# Designing a minibinder for a bacterial HD domain-containing protein

Target, a bacterial HD domain-containing protein: MKTTEFIGAAERQLHELASRMVAYNAGDPKRIQHLIKVHYFARMIGLAEHVDEATQLILEAAAIVHDIGIRICEQKYGVCDGKHQEQEGPAEARKLLTDMGTFSEAQIERICWLVGHHHTYDSITGIDYQILVEADFLVNIYEDNLPADAIRKVREKIFKTSAGRALLETMFGVEKQ

Starting binder: NFADKLRELIDRMKNAKSFEEAYRLYEEFRRENPIDPEDRYKLFRGAYVFLFVYFDDGRLREFF

A model of the two together, with the target as the first chain:
């Protein structure tokens, strides 16, 4: 497969997934803006880290759908915490990805696994998981207005990719130490 | 507003002497303050990340 064909097909696939997530979150502009930002940061980091094409697609798809469980958790439980999201998110992601019909079963399995683990930080394995967590933090640091000392600790404990660390430092003015 | 209250909560949690005390402050805040649905997840995530970053109890998942 030529690179131009892959880029075209994969981009259309991700674009449709993002469009479905916009519809899924109708009326919730903060959640829509969040997923778009996390997706683009995941793309930026993955490209800069030279992630292979198959893994990059999984990473970007996972970034688009990673918070899919929040709405149903709030509807079912009145609160959305990590346990509830882990219970509900993977099933919602599987339903949406299956309905699209353009992802393989192996891709769906990995994307759903990432959805269920994106708040588990003590055992990050795989470059897709690492980048997803980093991209989500870049957006959350801003949205949650974390103070500089917390940002430095997040950098130390969470950020491992060169590109993710560079983005963090550039965005928030945290000096290298 | 919610951003100011969240900042106050985080400051109180920073002065906690244990994971359990910090978690209790979060739970009290959640119970005592009306929170719009869109802010509930933000509160959860702010507290979760704070406890991970500052206390790293290894049991964070059990409480959330």
């Amino acid at each position: 497969m030529k690179t131009t064909e892959f880029i075209g097909a994969a981009e259309r696939q991700l674009h449709e997934l993002a469009s479905r997530m916009v519809a899924y979150n109708a009326g919730d502009p903060k959640r829509i803006q969040h997923l778009i930002k996390v997706h683009y940061f995941a793309r930026m980091i993955g490209l800069a880290e030279h992630v292979d094409e198959a893994t990059q697609l999984i990473l970007e798809a996972a970034a688009i759908v990673h918070d899919i469980g929040i709405r149903i958790c709030e509807q079912k439980y009145g609160v959305c915490d990590g346990k509830h999201q882990e219970q509900e998110g993977p099933a919602e992601a599987r339903k949406l990805l299956t309905d699209m019909g353009t992802f393989s079963e192996a891709q769906i399995e990995r994307i759903c696994w990432l959805v269920g683990h994106h708040h588990t930080y003590d055992s990050i394995t795989g470059i897709d998981y690492q980048i997803l967590v980093e991209a989500d933090f870049l957006v959350n640091i801003y949205e949650d207005n974390l103070p500089a000392d917390a940002i430095r600790k997040v950098r130390e404990k969470i950020f491992k990719t060169s590109a993710g660390r560079a983005l963090l430092e550039t965005m928030f003015g945290v000096e290298k130490q | 507003n919610f951003a100011d209250k969240l900042r106050e909560l985080i400051d109180r949690m920073k002065n906690a002497k244990s994971f359990e005390e910090a978690y209790r402050l979060y739970e009290e805040f959640r119970r005592e303050n009306p929170i719009d649905p869109e802010d509930r997840y933000k509160l959860f995530r702010g507290a979760y990340v704070f406890l991970f970053v500052y206390f790293d109890d290894g049991r964070l998942r059990e409480f959330f």

Nothing here is tested at the bench: every structure and every change in binding is a model's prediction.

## 1. R45K and F52M

What follows from R45K and F52M in the binder's third helix?

Result: Predicted affinity is much lower, and the mutant cannot be placed reliably. Arg45 hydrogen-bonds to target Asn140 and forms salt bridges with Glu143 and Asp144, while Phe52 rests against target Tyr121, Lys157 and Ile158. Losing arginine's forked tip, the aromatic ring or both may be responsible.

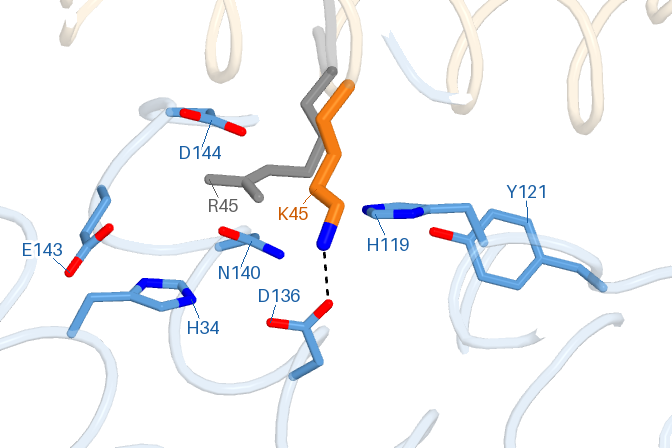
R45K near target Asn140, Glu143 and Asp144, with the old side chain gray, the new one orange and target residues blue. Here and below, any dashes link polar atoms that lie close in one sampled model; the description keeps to bonds found in a majority of the models.

## 2. K42T and F64Q

How does the binder take K42T in helix 3 with F64Q at its tail?

Result: A far weaker binder is expected, with no trustworthy bound position. Lys42 hydrogen-bonds to the backbone of target Glu143, probably beyond threonine's reach. Phe64 bonds to target Lys83 through backbone atoms, which glutamine shares. These contacts hardly explain so large a drop.

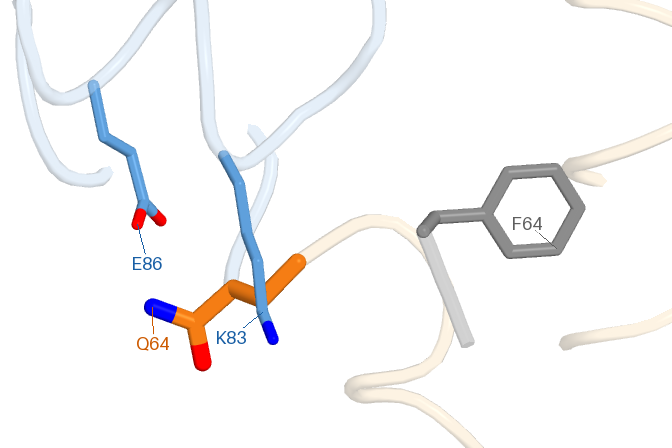
F64Q, overlaid on the earlier design's pose, near target Lys83 and Glu86.

## 3. E38D, F44W and G46A

What do E38D, F44W and G46A do together in helix 3?

Result: Predicted affinity is higher, and all three carry forward. Asp38 forms salt bridges with target Lys30 and Arg31, where Glu38 had no lasting partner. Trp44 keeps phenylalanine's contacts with target Asp81 and Gly82 and adds His119. Ala46 only grazes the target but may steady the helix.

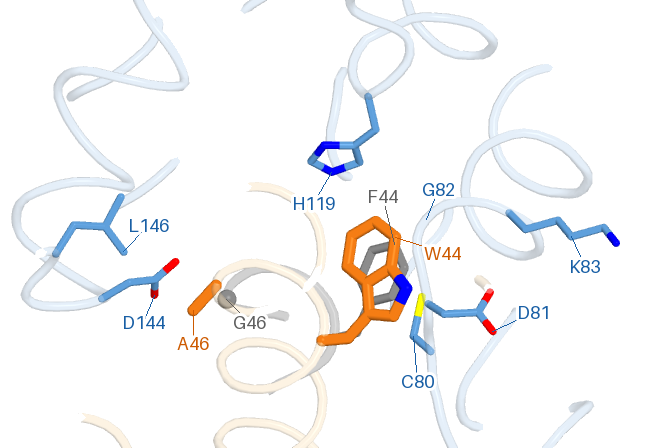
F44W and G46A near target Asp81, Gly82, His119, Asp144 and Leu146.

## 4. A3F and Y48Q

What about A3F in helix 1 with Y48Q in helix 3?

Result: This mutant is expected to be a stronger binder and becomes the best design so far. Phe3 lies against target Asp144 and Asn145, which alanine did not engage. Gln48 preserves tyrosine's hydrogen bond to the target's His119 backbone and its contact with Tyr121. The added surface at position 3 is a plausible cause, though not an isolated one.

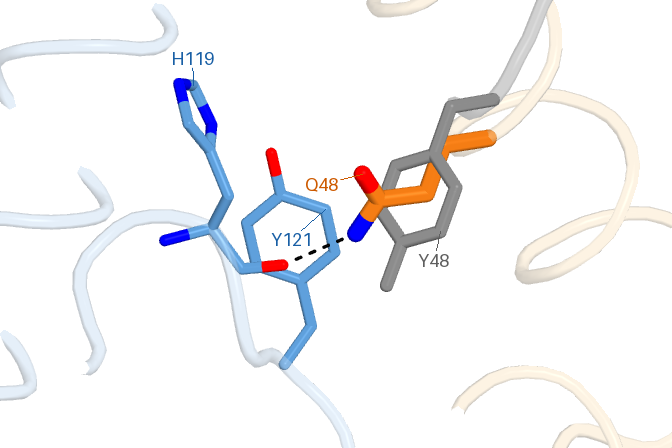
Y48Q beside target His119 and Tyr121.

## 5. Y41Q and V49T

How do Y41Q and V49T, both in helix 3, affect binding?

Result: Predicted affinity is about the same, and neither is kept. Tyr41 touches target Ile70 and hydrogen-bonds to Gln85 and His119, whereas glutamine only skims the surface. Thr49 meets target Phe137 as valine does. The contacts leave the lack of a penalty unexplained.

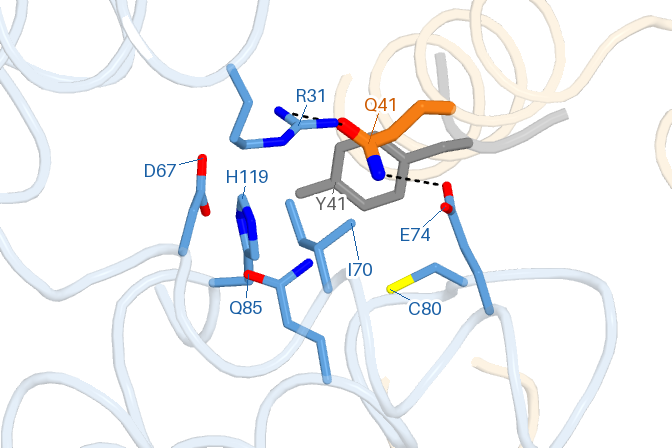
Y41Q among target Ile70, Gln85 and His119.

## 6. R61Q

Does R61Q, in the binder's tail loop, matter?

Result: Expected binding scarcely moves, so Arg61 stays. Arginine's contact with target Thr120 gives way to a hydrogen bond from glutamine to target Lys83, apparently an even exchange.

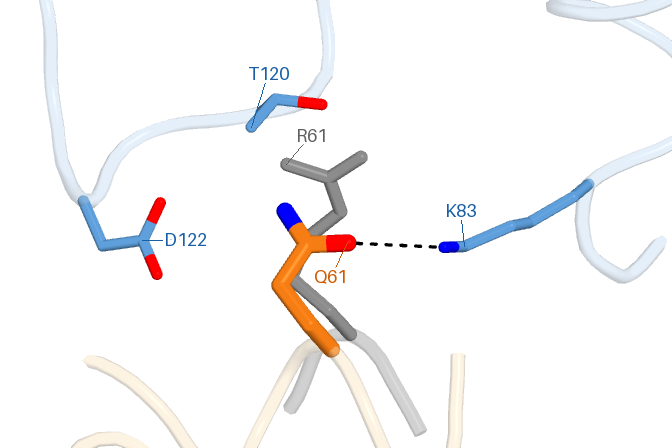
R61Q near target Lys83 and Thr120.

## 7. W44H

What happens with W44H in helix 3?

Result: Predicted affinity is lower than for the best design so far. Tryptophan spans target Asp81, Gly82 and His119, but histidine retains only Asp81. This single replacement suggests that the site rewards a broad ring.

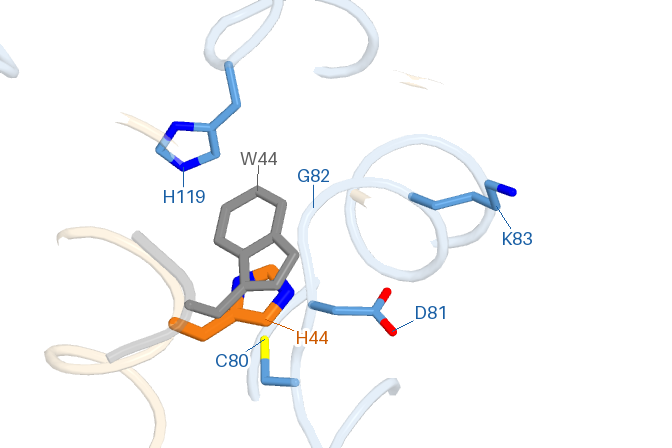
W44H beside target Asp81, Gly82 and His119.

## 8. R45H, V49Y and R61H

How do R45H and V49Y in helix 3 combine with R61H in the tail?

Result: The mutant is expected to bind far more weakly, and its placement is uncertain. Histidine, short and mostly neutral, is unlikely to reproduce Arg45's bonds to target Asn140, Glu143 and Asp144. Tyr49 may crowd target Phe137, and Arg61's contact with target Thr120 is also at stake. Both mutants lacking Arg45 fare badly, though neither changes it alone.

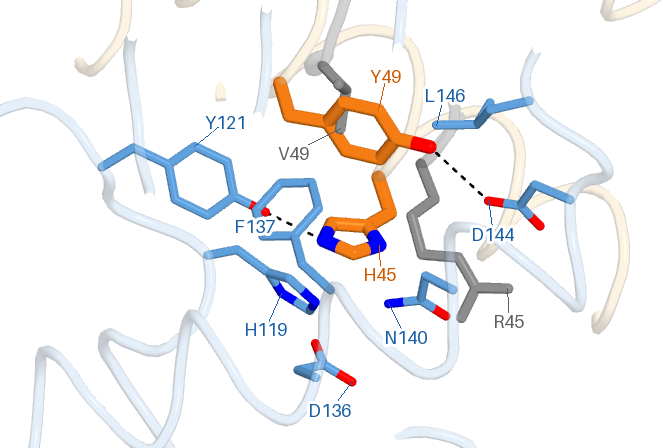
R45H and V49Y near target Phe137, Asn140 and Asp144.

## 9. Y54F

What does Y54F, late in helix 3, change?

Result: Predicted affinity holds roughly level, and Tyr54 remains. The hydrogen bond to target Asp149 disappears, but phenylalanine nestles against Asp149, Ala150 and Lys153. The hydroxyl seems dispensable when the ring is present.

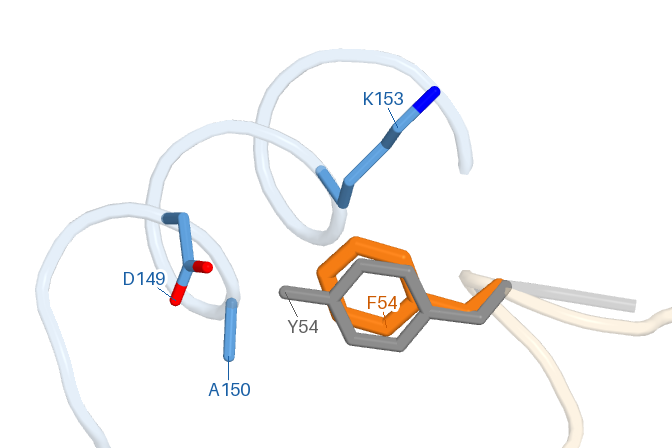
Y54F beside target Asp149, Ala150 and Lys153.

## 10. F3L, V49I and Y54Q

Where do F3L in helix 1 and V49I and Y54Q in helix 3 lead?

Result: A weaker binder is expected, so all three are dropped. Leu3 keeps target Asp144 but loses Asn145. Ile49 adds target Tyr121 to Phe137. Gln54 hydrogen-bonds to target Lys153 instead of Asp149, and binder Phe50 loses its neighboring contacts. Removing two rings may cost more than isoleucine adds.

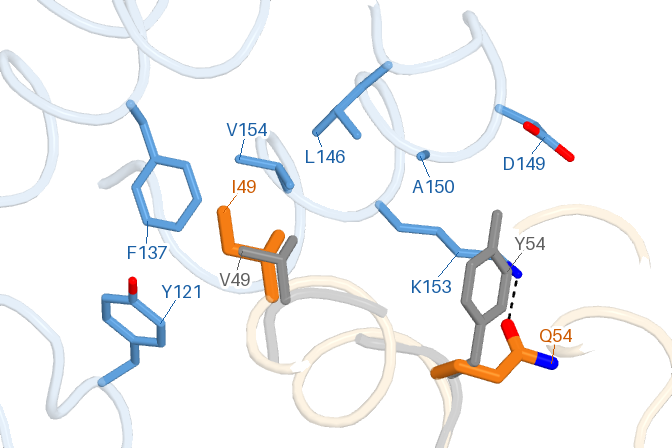
V49I and Y54Q near target Tyr121, Phe137, Asp149 and Lys153.

## 11. P37F

What is the effect of P37F, early in helix 3?

Result: Predicted affinity is higher, making this the best design so far. Proline just brushes target Gly78 and Val79. Phenylalanine covers both, along with Ile70, Glu74 and Cys80, probably burying a largely nonpolar patch.

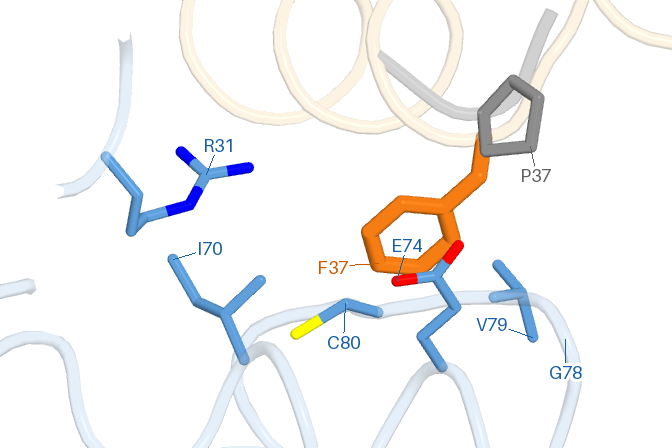
P37F among target Ile70, Glu74, Gly78, Val79 and Cys80.

## 12. L6E and F37N

How does L6E in helix 1 fare with F37N in helix 3?

Result: The pair gives a lower predicted affinity and is set aside. Asn37 hydrogen-bonds to the target's Gly78 backbone but gives up Ile70 and Cys80. Glu6, like leucine, hardly reaches target Asp144, yet brings a like charge near it. Either replacement could contribute.

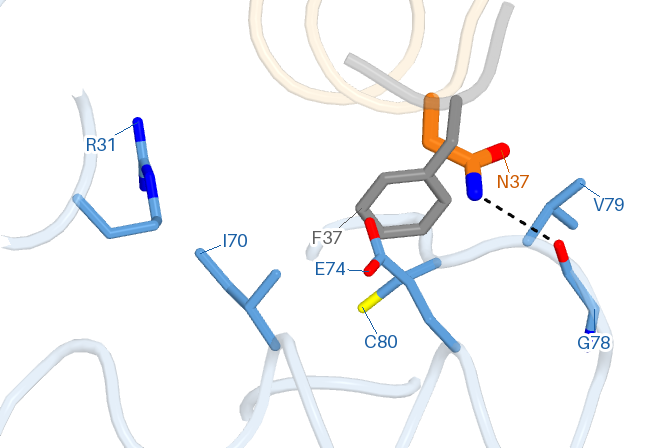
F37N near target Glu74, Gly78 and Val79.

## 13. F64L

Is the binder sensitive to F64L at its C-terminus?

Result: Predicted affinity is essentially unchanged, and Phe64 stays. Both side chains make only glancing contact around target Gly82 and Lys83, so the ring appears to contribute little.

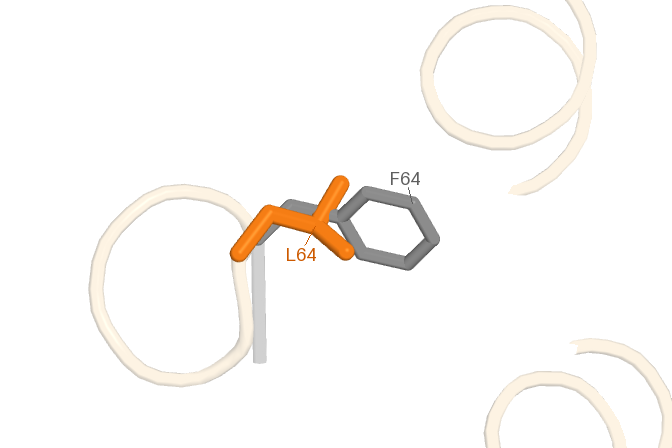
F64L, with no target residue near enough to be drawn.

## 14. K14Y and A46L

What comes of K14Y in helix 1 with A46L in helix 3?

Result: The mutant is expected to be a weaker binder and is discarded. Tyr14, like lysine, stays at the fringe of target Asp149. Leu46 presses on target Asp144 and Leu146 more than alanine does, while binder Arg7 loses its hold on target Asn145 and Pro147. The extra bulk may displace helix 1.

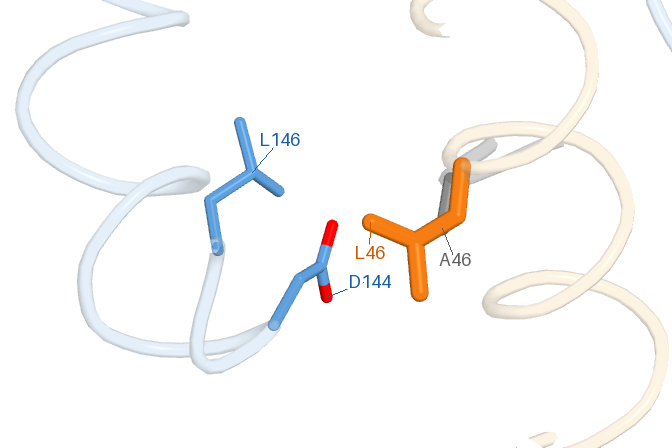
A46L beside target Asp144 and Leu146.

## 15. A46L, V49A and E62D

And if A46L comes with V49A in helix 3 and E62D in the tail?

Result: Predicted affinity is far lower, with no dependable bound arrangement. Glu62 has little contact with target Lys83 to lose. Leu46 may crowd target Asp144 and Leu146 while Ala49 leaves a gap at Phe137, but this remains conjecture.

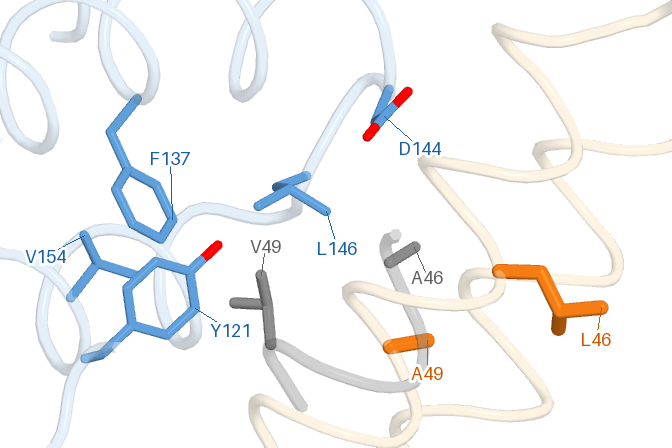
V49A and A46L, overlaid on the earlier design's pose, near target Phe137, Asp144 and Leu146.

## 16. R7H and F37R

What do R7H in helix 1 and F37R in helix 3 bring?

Result: Expected binding is comparable, and the best design so far stands. His7 keeps arginine's bond to the target's Asn145 backbone but loses that residue's side chain and Pro147. Arg37 trades the ring's broad coverage for a salt bridge with target Glu74, which may compensate.

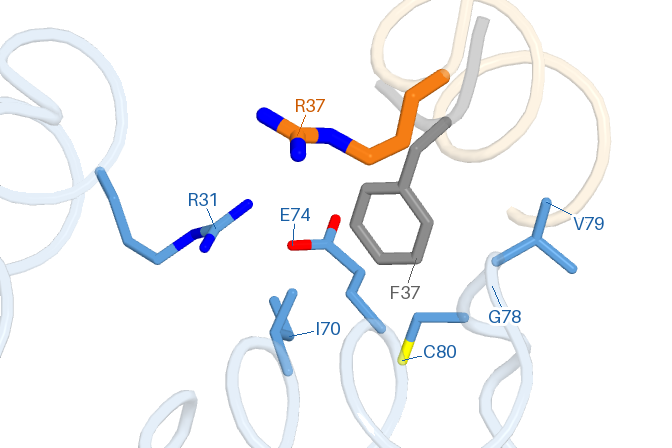
F37R near target Glu74 and Val79.

## 17. F37L

How does F37L compare at that same position?

Result: Predicted affinity is lower, so Phe37 is retained. Leucine touches target Glu74 and Val79 but misses Ile70, Gly78 and Cys80. It offers neither the ring's coverage nor arginine's charge, suggesting that hydrophobicity alone is insufficient.

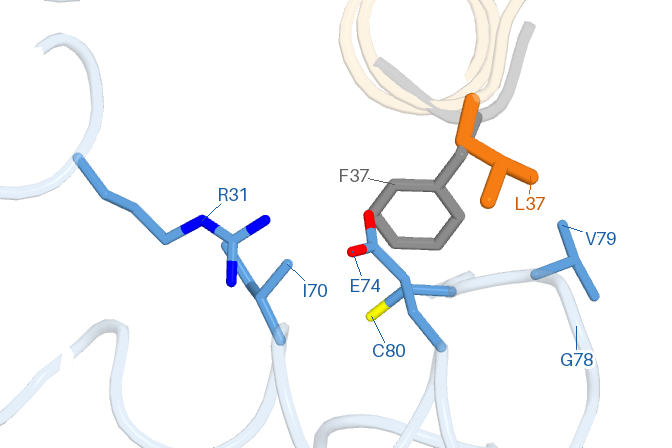
F37L among target Ile70, Glu74, Val79 and Cys80.

## 18. K42I and V49T

What happens when K42I joins V49T in helix 3?

Result: A stronger binder is expected, and both replacements are kept. Ile42 settles against target Asp144, which lysine by now only skirts. Thr49 maintains valine's contact with target Phe137. Ile42 is the likelier contributor, although V49T is never tested alone.

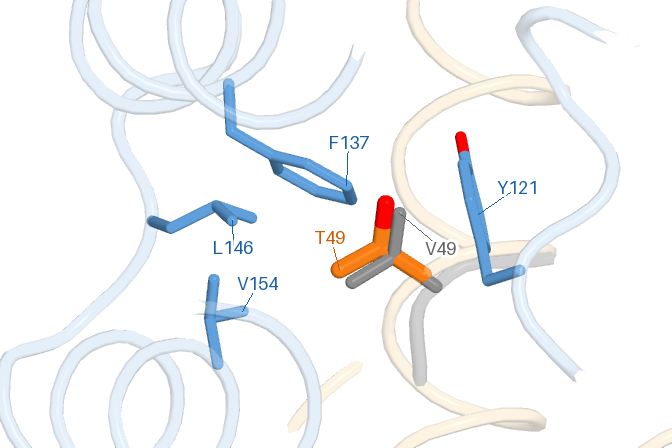
V49T beside target Phe137.

## What this target wants from a binder

Mutant 18 is the best overall, with a confidently modelled interface and much higher predicted affinity than the start. It carries A3F, P37F, E38D, K42I, F44W, G46A, Y48Q and V49T.

Final binder: NFFDKLRELIDRMKNAKSFEEAYRLYEEFRRENPIDFDDRYILWRAAQTFLFVYFDDGRLREFF

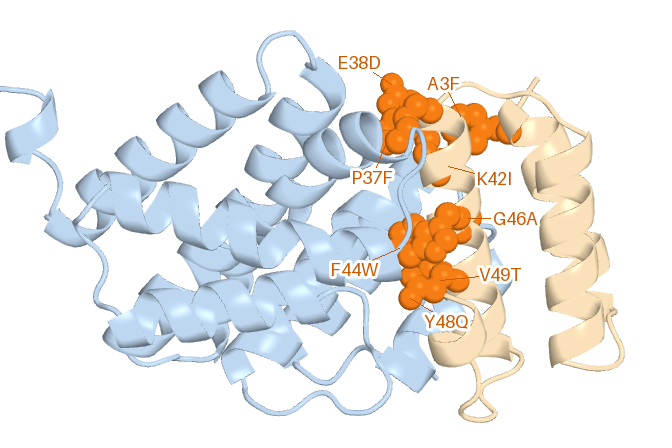
The final complex, with the target pale blue, the binder pale orange and side chains that differ from the start as orange spheres.

Helix 3 carries most of the interface. The clearest evidence favors broad rings at two binder positions: Phe37 over the target patch around Ile70 and Val79, and Trp44 across target Asp81, Gly82 and His119. Arginine may be a workable alternative at 37.

Less directly, the predictions favor Arg45 facing target Asn140, Glu143 and Asp144, Asp38 near target Lys30, and Ile42 against target Asp144. They also favor rings at binder positions 3, 52 and 54, a small residue at 46, a hydrogen-bonding side chain at 48, and valine-sized bulk at 49 beside target Phe137. Binder positions 41, 61 and 64 tolerate some change.

The predictions argue against leucine at 37 and histidine at 44. From combined replacements only, they also discourage losing Arg45, enlarging Ala46, or making position 49 much larger or smaller.